Biochemist: The target is a nucleotidyltransferase domain-containing protein from Clostridia: MALPYTLDQLQARLIPVFSRNRVRRATLFGSYSQGKATAQSDVDLLVDSGLHGLQFFGLLEDVCSSLECKVDLTDVKDVIPNSKIDQEIQRTGVLIYEQ

The starting nanobody, numbered sequentially along its chain, is: EVQLVESGGGLVQPGGSLRLSCAASDYTFSLYTIGWYRQAPGKGREFVAAISRGGITLYADSVKGRFTISRDNSKNTVYLQMNSLRAEDTAVYYCAATRSVREGWDYWGQGTQVTVSS

Computed backbone of the complex, before any changes:
């Protein structure tokens, strides 16, 4: 599969993972959401997972296994208000999955 | 079926180091996530560290900065480097394997004893 992924390709790979792990919402942000991704770009994802510790590790494991590129996965509980990541999510975020 | 054999345990002084190995005897070890658990006398098994098949790691808070998990798929082996050992680290250490952490651990080794004592 050629990188970067299209949005449809990302959703096709990720929706089964999010559903299986009972993720509530997932938002794509950064270069992929802006149509600026290259073959070297990370897939930046914000999730509302309700998962902690080993269970969140399992979600990350499943996401990374479903994609053939680098993934940055952040949970809503870990976003610091007004941080660089928060500002980027506010500016570029696109909802791609909701229960 | 995956068979796991732990090795590298022993008696060590506080502040010392040990490296544990978890070797798989069969099959496609590279397809498994490997975890380390430990069990002190009279206590339940406690999560220590995990490494995914892609190299993503997770550590219990009690061992962060002191323990390092790594894998060498060419040798079907996962290592746990334990530095700055403390008396509280005394336990039998078990490795475990699964294809998916979310579904639980499928295979367990027999354990190796680590004793930290002056």
């Amino acid at each position: 599969m050629a990188l970067p992924y299209t949005l449809d390709q990302l959703q096709a790979r990720l929706i089964p993972v999010f559903s299986r792990n009972r993720v509530r919402r997932a938002t794509l942000f950064g270069s992929y959401s802006q149509g600026k991704a290259t073959a070297q770009s990370d897939v930046d994802l914000l999730v509302d997972s309700g998962l902690h510790g080993l269970q969140f590790f399992g979600l990350l494991e499943d996401v990374c296994s479903s994609l053939e590129c680098k993934v940055d996965l952040t949970d809503v509980k870990d976003v610091i208000p007004n941080s660089k990541i928060d500002q980027e999510i506010q500016r570029t975020g696109v909802l791609i999955y909701e229960q | 079926e995956v068979q796991l054999v732990e090795s590298g345990g022993g008696l060590v002084q506080p502040g010392g180091s040990l490296r544990l190995s978890c070797a798989a005897s069969d099959y496609t070890f590279s397809l498994y996530t490997i975890g380390w658990y430990r069990q002190a006398p009279g206590k339940g098994r406690e999560f220590v560290a995990a490494i995914s098949r892609g190299g993503i790691t997770l550590y219990a808070d009690s061992v962060k900065g002191r323990f390092t998990i790594s894998r060498d798929n060419s040798k079907n082996t996962v290592y746990l480097q334990m530095n700055s050992l403390r008396a509280e680290d005394t336990a039998v250490y078990y490795c475990a394997a699964t294809r998916s952490v979310r579904e639980g651990w499928d295979y367990w080794g027999q354990g190796t004893q680590v004793t930290v004592s002056s």

Structural biologist: Every structure here, and every judgment of whether binding rises, falls or holds steady, is computed rather than measured.

Biochemist: The first step is p.Thr57Ile in the nanobody's CDR2, where threonine only grazes the target's Phe57. What happens?

Structural biologist: Predicted binding is stronger, and this becomes the running best. Isoleucine also just grazes Phe57, and the binder's Arg102 stops packing against target Gln55, so the contacts don't explain the gain.

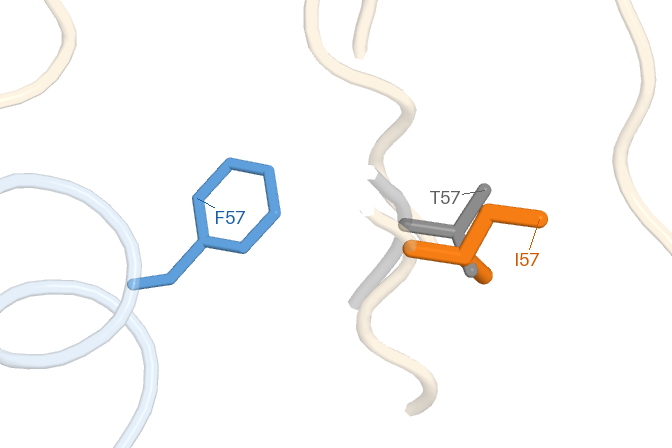
The p.Thr57Ile substitution beside target Phe57, with the old side chain gray, the new one orange and target residues blue. Each close-up shows one of several predicted models, with close polar atoms joined by dashes; a bond that most other predictions lack is treated as absent in the text.

Biochemist: Next come p.Gly54Trp, p.Ile57Thr and p.Leu58Phe, all in CDR2. Gly54 has no steady contact, Ile57 skims target Phe57, and Leu58 rests on target Leu54 and Phe57.

Structural biologist: The combination outperforms the running best in silico and replaces it. Trp54 lies against Glu61, Cys64 and Ser65 on a target helix, and Phe58 adds target Gly53 to leucine's contacts. The binder's Arg53 loses a hydrogen bond to Ser65, and its Ile56 leaves Cys64. The rings probably bury more surface, though this step alone can't apportion credit.

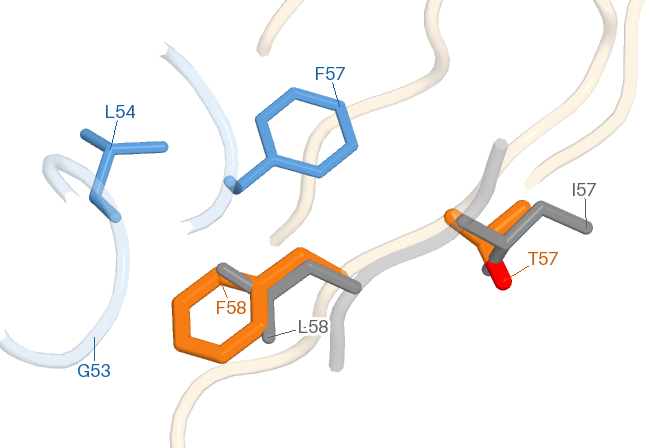
The p.Leu58Phe and p.Ile57Thr substitutions with target Gly53, Leu54 and Phe57.

Biochemist: What about p.Ser100Trp in CDR3? That serine hydrogen-bonds to target Asp62.

Structural biologist: Predicted affinity is much lower. Tryptophan packs against target Asp62 and Ser65 without the hydrogen bond. The binder's Trp54 trades Ser65 for Cys69, and its Val101 loses target Phe57. A bulky ring at this polar spot seems to disturb both loops.

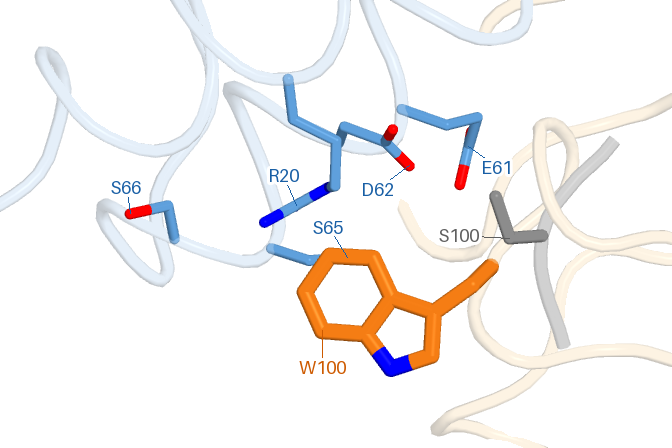
The p.Ser100Trp substitution near target Glu61, Asp62 and Ser65.

Biochemist: In CDR2, Ser52 sits against target Phe57 and Glu61. How does p.Ser52Glu fare?

Structural biologist: It underperforms in silico. Glutamate keeps Phe57 but loses Glu61, while the binder's Ile56 shifts from target Phe57 to Lys70. The longer side chain probably fits poorly, and its charge may also repel Glu61.

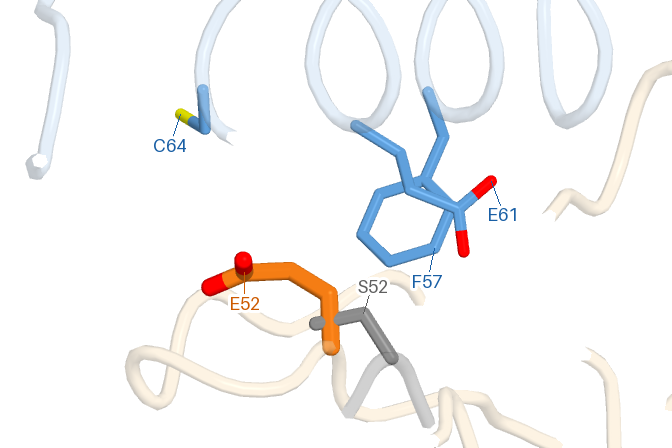
The p.Ser52Glu substitution with target Phe57, Glu61 and Cys64.

Biochemist: Now take p.Trp54Phe, p.Thr57Ile and p.Phe58Leu together. Trp54 covers target Glu61, Cys64 and Ser65, Thr57 brushes target Phe57, and Phe58 meets target Gly53, Leu54 and Phe57.

Structural biologist: The set is predicted to be neutral, so the running best stands. Phe54 keeps Cys64 and Ser65, Leu58 keeps all its predecessor's partners, and the binder's Arg53 regains its bond to Ser65. This variant differs from the first step's design only by phenylalanine for glycine at 54, which suggests a ring there supplies much of the second step's gain.

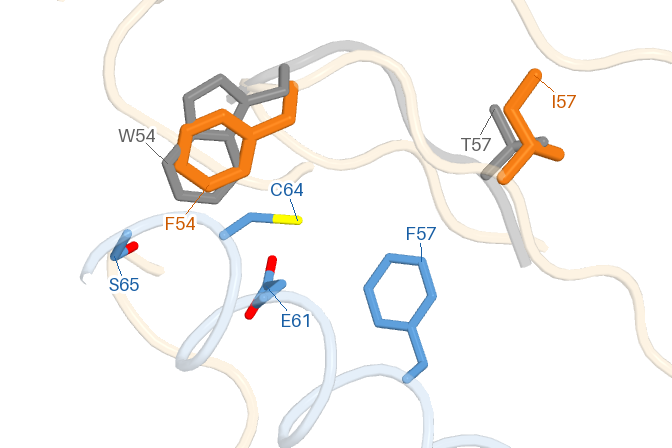
The p.Trp54Phe and p.Thr57Ile substitutions with target Phe57, Glu61, Cys64 and Ser65.

Biochemist: Another step combines p.Trp54Ser, p.Ser100His and p.Arg102Asn. Trp54 lies on the helix and Ser100 bonds to target Asp62. Arg102, in CDR3, hydrogen-bonds to target Asn21 and Gln55 and packs against Asn21, Leu51 and Gly58.

Structural biologist: Predicted binding is weaker. Ser54 hydrogen-bonds to target Glu61, His100 keeps the Asp62 bond and touches target Arg20, and Asn102 bonds to Asn21 and the Gln55 backbone. The binder's Glu103 even gains a salt bridge with Arg20. These polar contacts apparently can't replace the packing of tryptophan and arginine, but no single substitution can be blamed.

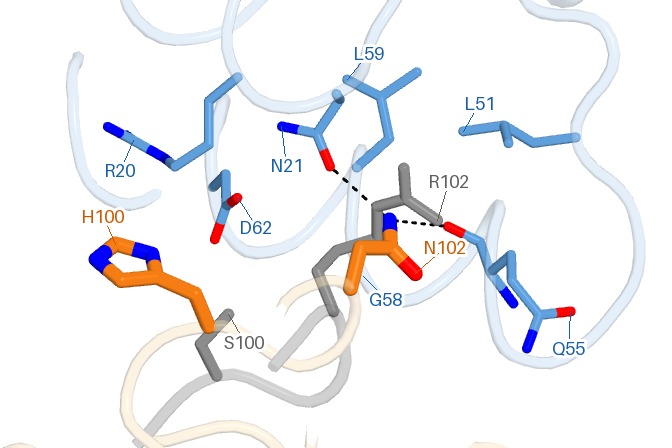
The p.Arg102Asn and p.Ser100His substitutions near target Arg20, Asn21, Gln55 and Asp62.

Biochemist: And p.Trp54Pro alone, replacing the ring that lies on target Glu61, Cys64 and Ser65?

Structural biologist: That is predicted to be deleterious. Proline makes no lasting contact, although the binder's Arg53 recovers its bond to Ser65. Lost helix coverage is the likely cost, and proline may also constrain the loop.

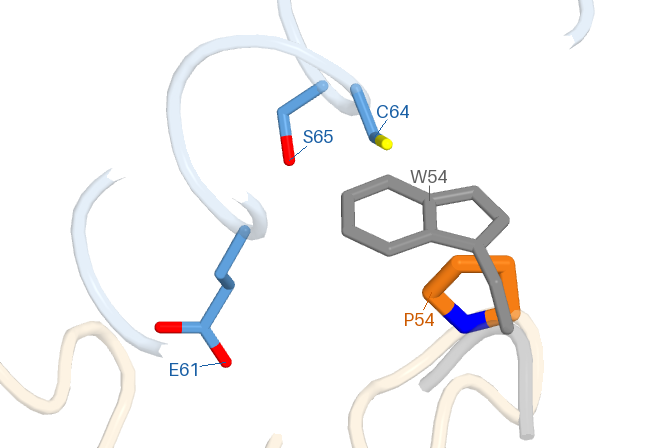
The p.Trp54Pro substitution with target Glu61, Cys64 and Ser65.

Biochemist: What does p.Ser52Lys do, where serine nestles against target Phe57 and Glu61?

Structural biologist: It underperforms severely in silico, and no reliable bound arrangement emerges. Lysine might seem a good partner for Glu61, but long side chains of either charge fare poorly here, which points to a lack of room.

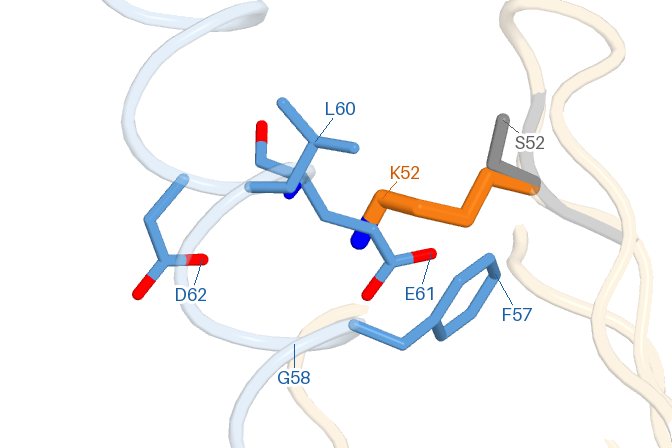
The p.Ser52Lys variant laid onto the earlier design's pose, near target Phe57 and Glu61.

Biochemist: Consider p.Thr33His, p.Trp54Leu and p.Ile56Leu. Thr33, in CDR1, packs against target Phe57 and Glu61 and hydrogen-bonds to the latter. Trp54 covers the helix, and Ile56 in CDR2 touches target Phe57 and Leu60.

Structural biologist: Predicted affinity falls sharply. The complex can't be modelled with confidence, so there are no new contacts to read. Histidine may crowd the threonine's site, but either leucine could contribute.

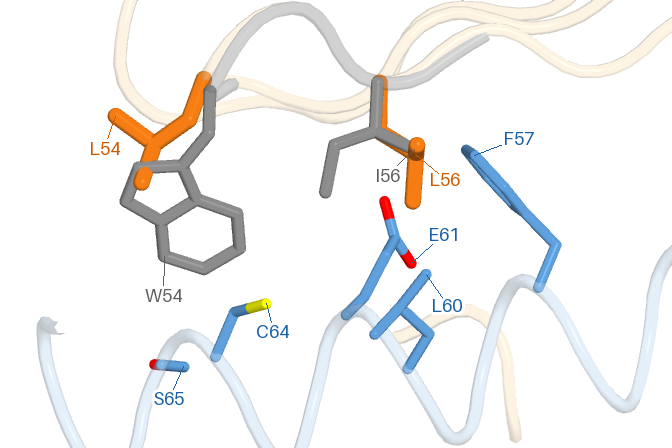
The p.Trp54Leu and p.Ile56Leu substitutions laid onto the earlier design's pose, near target Phe57, Leu60, Cys64 and Ser65.

Biochemist: How about p.Thr57Asp, at the threonine that skims target Phe57?

Structural biologist: Predicted binding is essentially unchanged, and threonine stays. Aspartate makes the same glancing contact, so the position is probably peripheral enough to tolerate a charge.

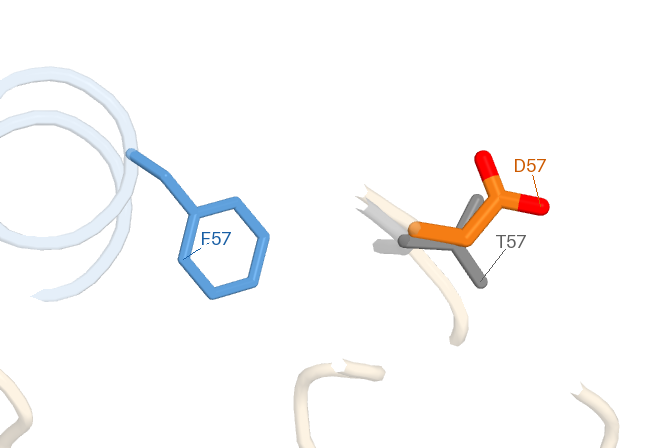
The p.Thr57Asp substitution beside target Phe57.

Biochemist: Then come p.Ile56Thr, p.Ser100Thr and p.Arg102Asn. Ile56 touches target Phe57 and Leu60, Ser100 bonds to Asp62, and Arg102 reaches Asn21, Leu51, Gln55 and Gly58.

Structural biologist: Together they give lower predicted affinity. Thr56 loses Leu60, and Thr100 only brushes target Glu61 and Asp62, without the hydrogen bond. Asn102 still bonds to Asn21 and the Gln55 backbone but misses Leu51. Each gives something up, so the cost may be shared.

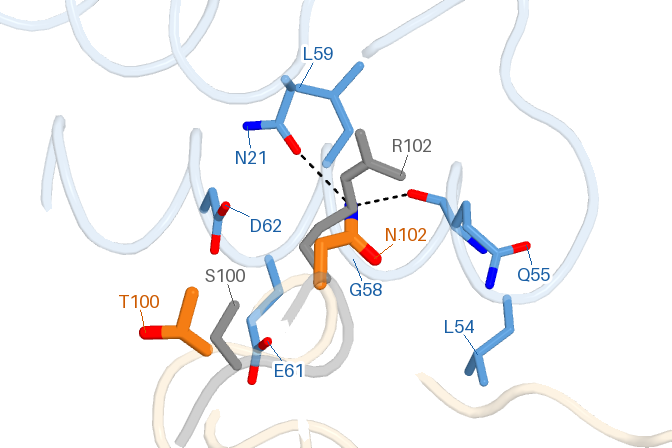
The p.Arg102Asn and p.Ser100Thr substitutions near target Asn21, Gln55, Gly58 and Asp62.

Biochemist: What of p.Thr33Ile, p.Ser52Val and p.Phe58Asn? Thr33 and Ser52 both meet target Phe57 and Glu61, with Thr33 supplying a hydrogen bond, while Phe58 covers target Gly53, Leu54 and Phe57.

Structural biologist: The trio is predicted to be strongly deleterious, with no dependable binding mode. It removes two hydroxyls beside Glu61 and puts an amide on a hydrophobic patch. Either mismatch could matter, and this step can't separate them.

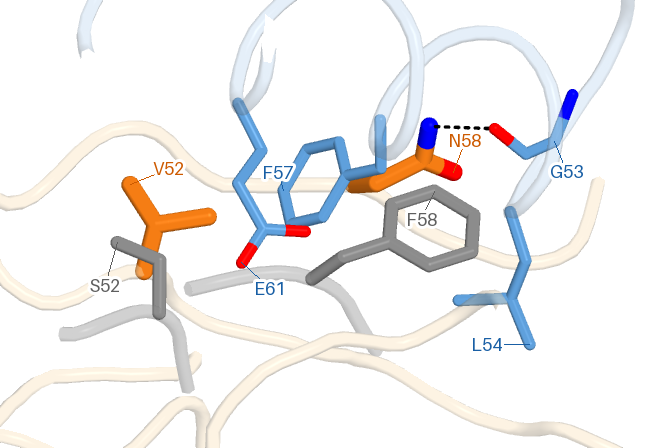
The p.Phe58Asn and p.Ser52Val substitutions with target Gly53, Leu54, Phe57 and Glu61.

Biochemist: Ala50 in CDR2 packs against target Phe57. What follows from p.Ala50Trp?

Structural biologist: Far weaker predicted binding, and the nanobody finds no convincing position on the target. Alanine's methyl group already reaches Phe57, so an indole probably takes up space that the target's ring needs.

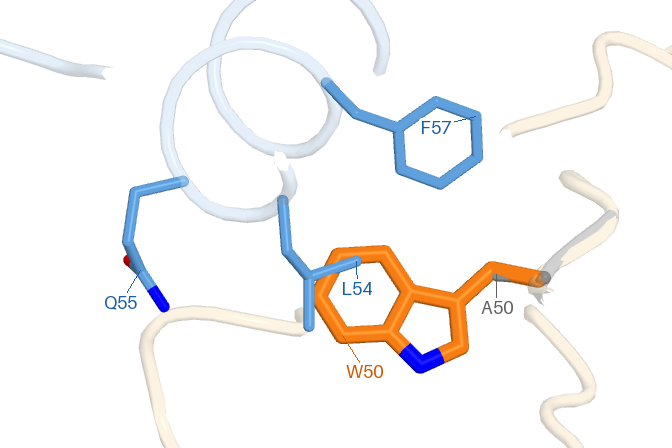
The p.Ala50Trp variant laid onto the earlier design's pose, with target Leu54, Gln55 and Phe57.

Biochemist: And p.Phe58Tyr, adding a hydroxyl to the ring over target Gly53, Leu54 and Phe57?

Structural biologist: It performs about equally in silico, and phenylalanine is retained. Tyrosine keeps the same partners, and the binder's Val101 picks up packing against target Glu61. The hydroxyl seems to be accommodated without adding anything.

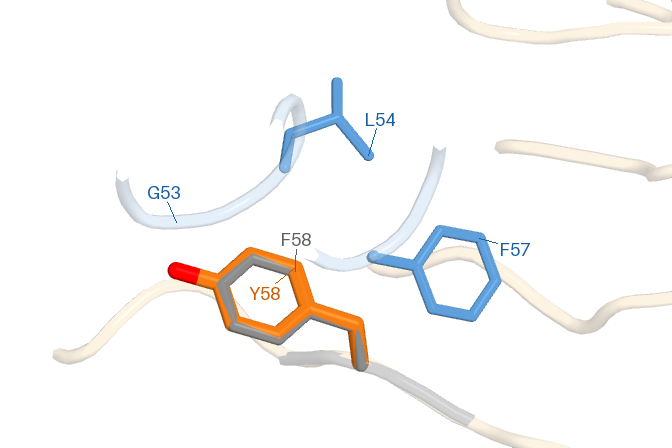
The p.Phe58Tyr substitution with target Gly53, Leu54 and Phe57.

Biochemist: In CDR3, Val101 packs against target Leu54, Phe57 and Gly58, and its backbone hydrogen-bonds to Glu61. What does p.Val101Phe do?

Structural biologist: Predicted affinity is far lower. Phenylalanine touches all those residues, but the backbone bond disappears, and neighboring Arg102 loses target Leu51 and its bond to Gln55. The larger ring probably pushes the loop out of place.

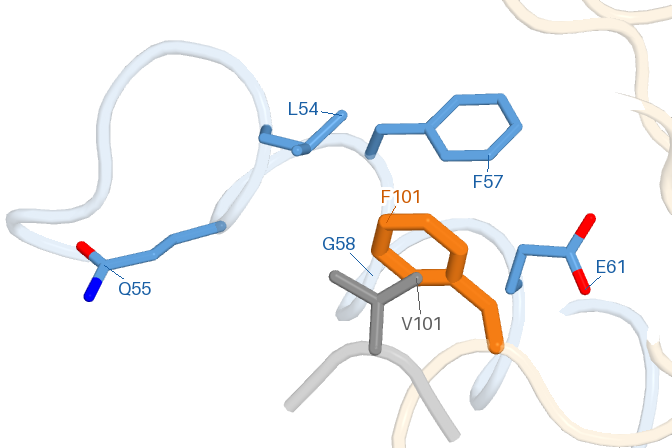
The p.Val101Phe substitution with target Leu54, Phe57, Gly58 and Glu61.

Biochemist: Here is p.Thr57Ile again, now alongside the binder's Trp54 and Phe58. The threonine still only grazes target Phe57.

Structural biologist: This time it is predicted to be neutral and isn't kept. Isoleucine's contact is just as faint. Its earlier benefit doesn't carry into this background, and the contacts don't show why.

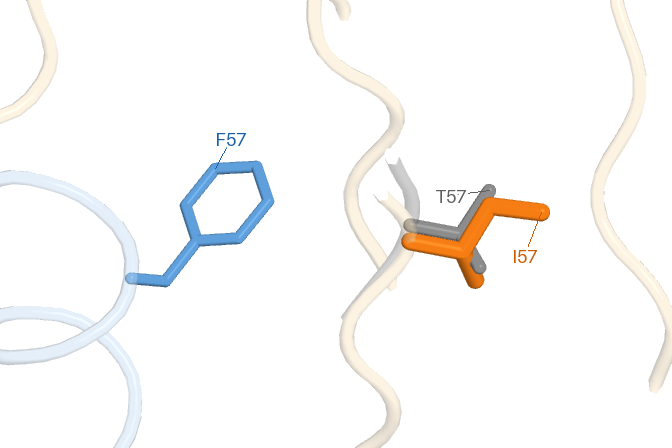
The p.Thr57Ile substitution next to target Phe57.

Biochemist: Take p.Trp54Arg, p.Val101Ser and p.Arg102Asn. Trp54 covers target Glu61, Cys64 and Ser65, Val101 sits on Leu54, Phe57 and Gly58, and Arg102 bonds to Asn21 and Gln55.

Structural biologist: The variant underperforms by a wide margin in silico and yields no trustworthy complex. Stripping nonpolar packing from both loops is a plausible cause. Asn102 appears in other steps that lose less, so it is unlikely to be the whole explanation.

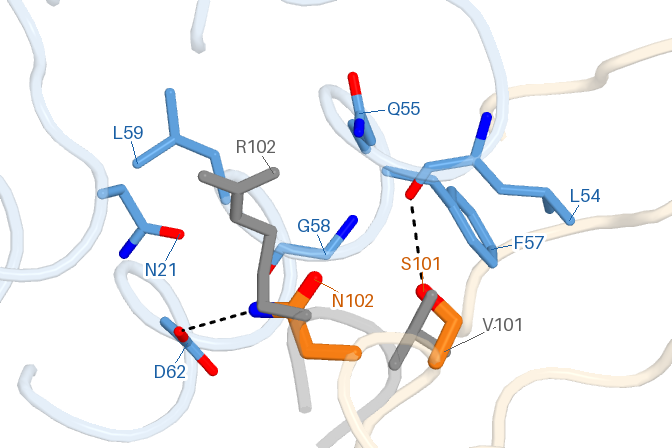
The p.Arg102Asn and p.Val101Ser substitutions near target Asn21, Leu54, Phe57 and Gly58.

Biochemist: What about p.Trp54Tyr, changing the ring that lies on target Glu61, Cys64 and Ser65?

Structural biologist: Predicted binding holds level, and tryptophan stays. Like phenylalanine, tyrosine keeps Cys64 and Ser65 and gives up Glu61. An aromatic face over that end of the helix seems to matter more than which ring provides it.

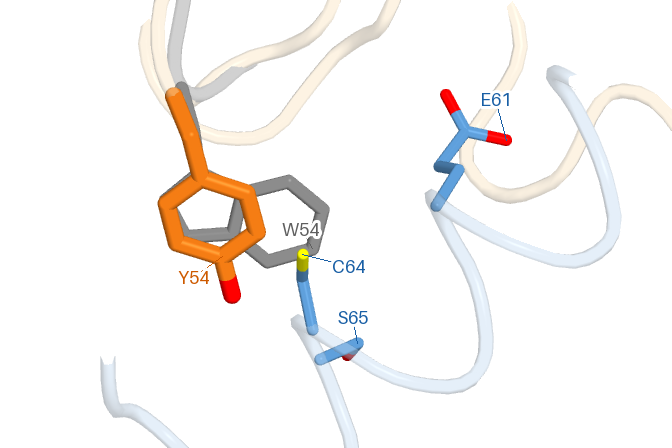
The p.Trp54Tyr substitution with target Glu61, Cys64 and Ser65.

Biochemist: And p.Ile56Asn, where isoleucine packs against target Phe57 and Leu60?

Structural biologist: It is predicted to be beneficial and becomes the running best. Asparagine keeps both contacts, adds target Lys70 and hydrogen-bonds to the backbone of Val71, in a target strand. The binder's Trp54 gains Cys69 and Lys70. In CDR3, Val101 trades target Leu54 and Gly58 for packing on Glu61, and Arg102 leaves Leu51. The amide likely satisfies an exposed backbone group, which isoleucine cannot do.

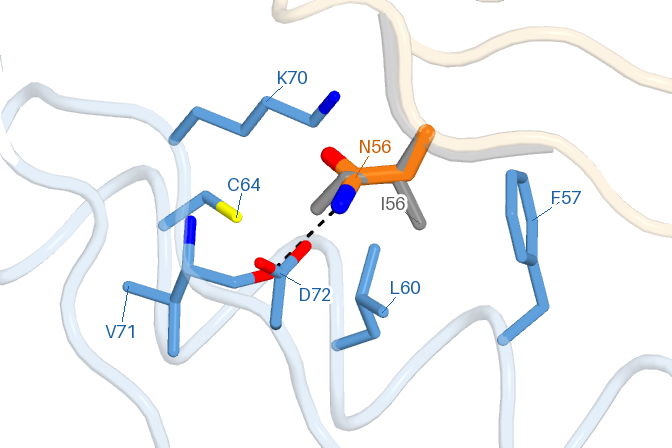
The p.Ile56Asn substitution, with the old binder laid onto the new pose, near target Phe57, Leu60, Lys70 and Val71.

Biochemist: Which design comes out best overall?

Structural biologist: That one, carrying p.Gly54Trp, p.Ile56Asn and p.Leu58Phe, with position 57 back at threonine. Its predicted binding is far stronger than the starting nanobody's, and its interface is modelled with confidence.

Its sequence is: EVQLVESGGGLVQPGGSLRLSCAASDYTFSLYTIGWYRQAPGKGREFVAAISRWGNTFYADSVKGRFTISRDNSKNTVYLQMNSLRAEDTAVYYCAATRSVREGWDYWGQGTQVTVSS

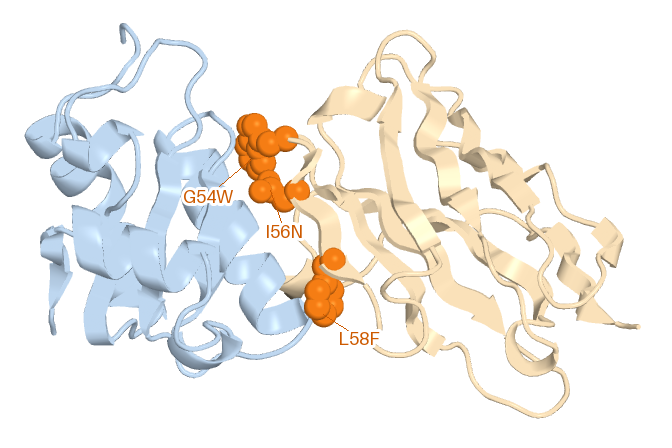
The whole final complex, with the target pale blue, the binder pale orange and side chains that differ from the start as orange spheres.

Biochemist: So what does this target want from a binder?

Structural biologist: The predictions favor a close fit around the target's Phe57 and Glu61. That means small binder residues at Ala50 and Ser52, and a compact hydrophobic Val101, whose backbone bonds to Glu61. Thr33 also bonds to Glu61, though it is never changed alone. The binder's framework Phe47 and a leucine or aromatic at 58 cover target Leu54.

Farther out, they favor an aromatic at binder position 54 over target Cys64 and Ser65, and asparagine at 56 to bond with the Val71 backbone. Ser100 and Arg102 look worth keeping, the arginine finally bonding to target Asn21 and forming a salt bridge with Asp62, although its replacement is never tested alone. Binder position 57 is permissive.

The predictions argue against large rings at binder positions 50, 100 and 101, long charged side chains at 52, and giving up the aromatic at 54.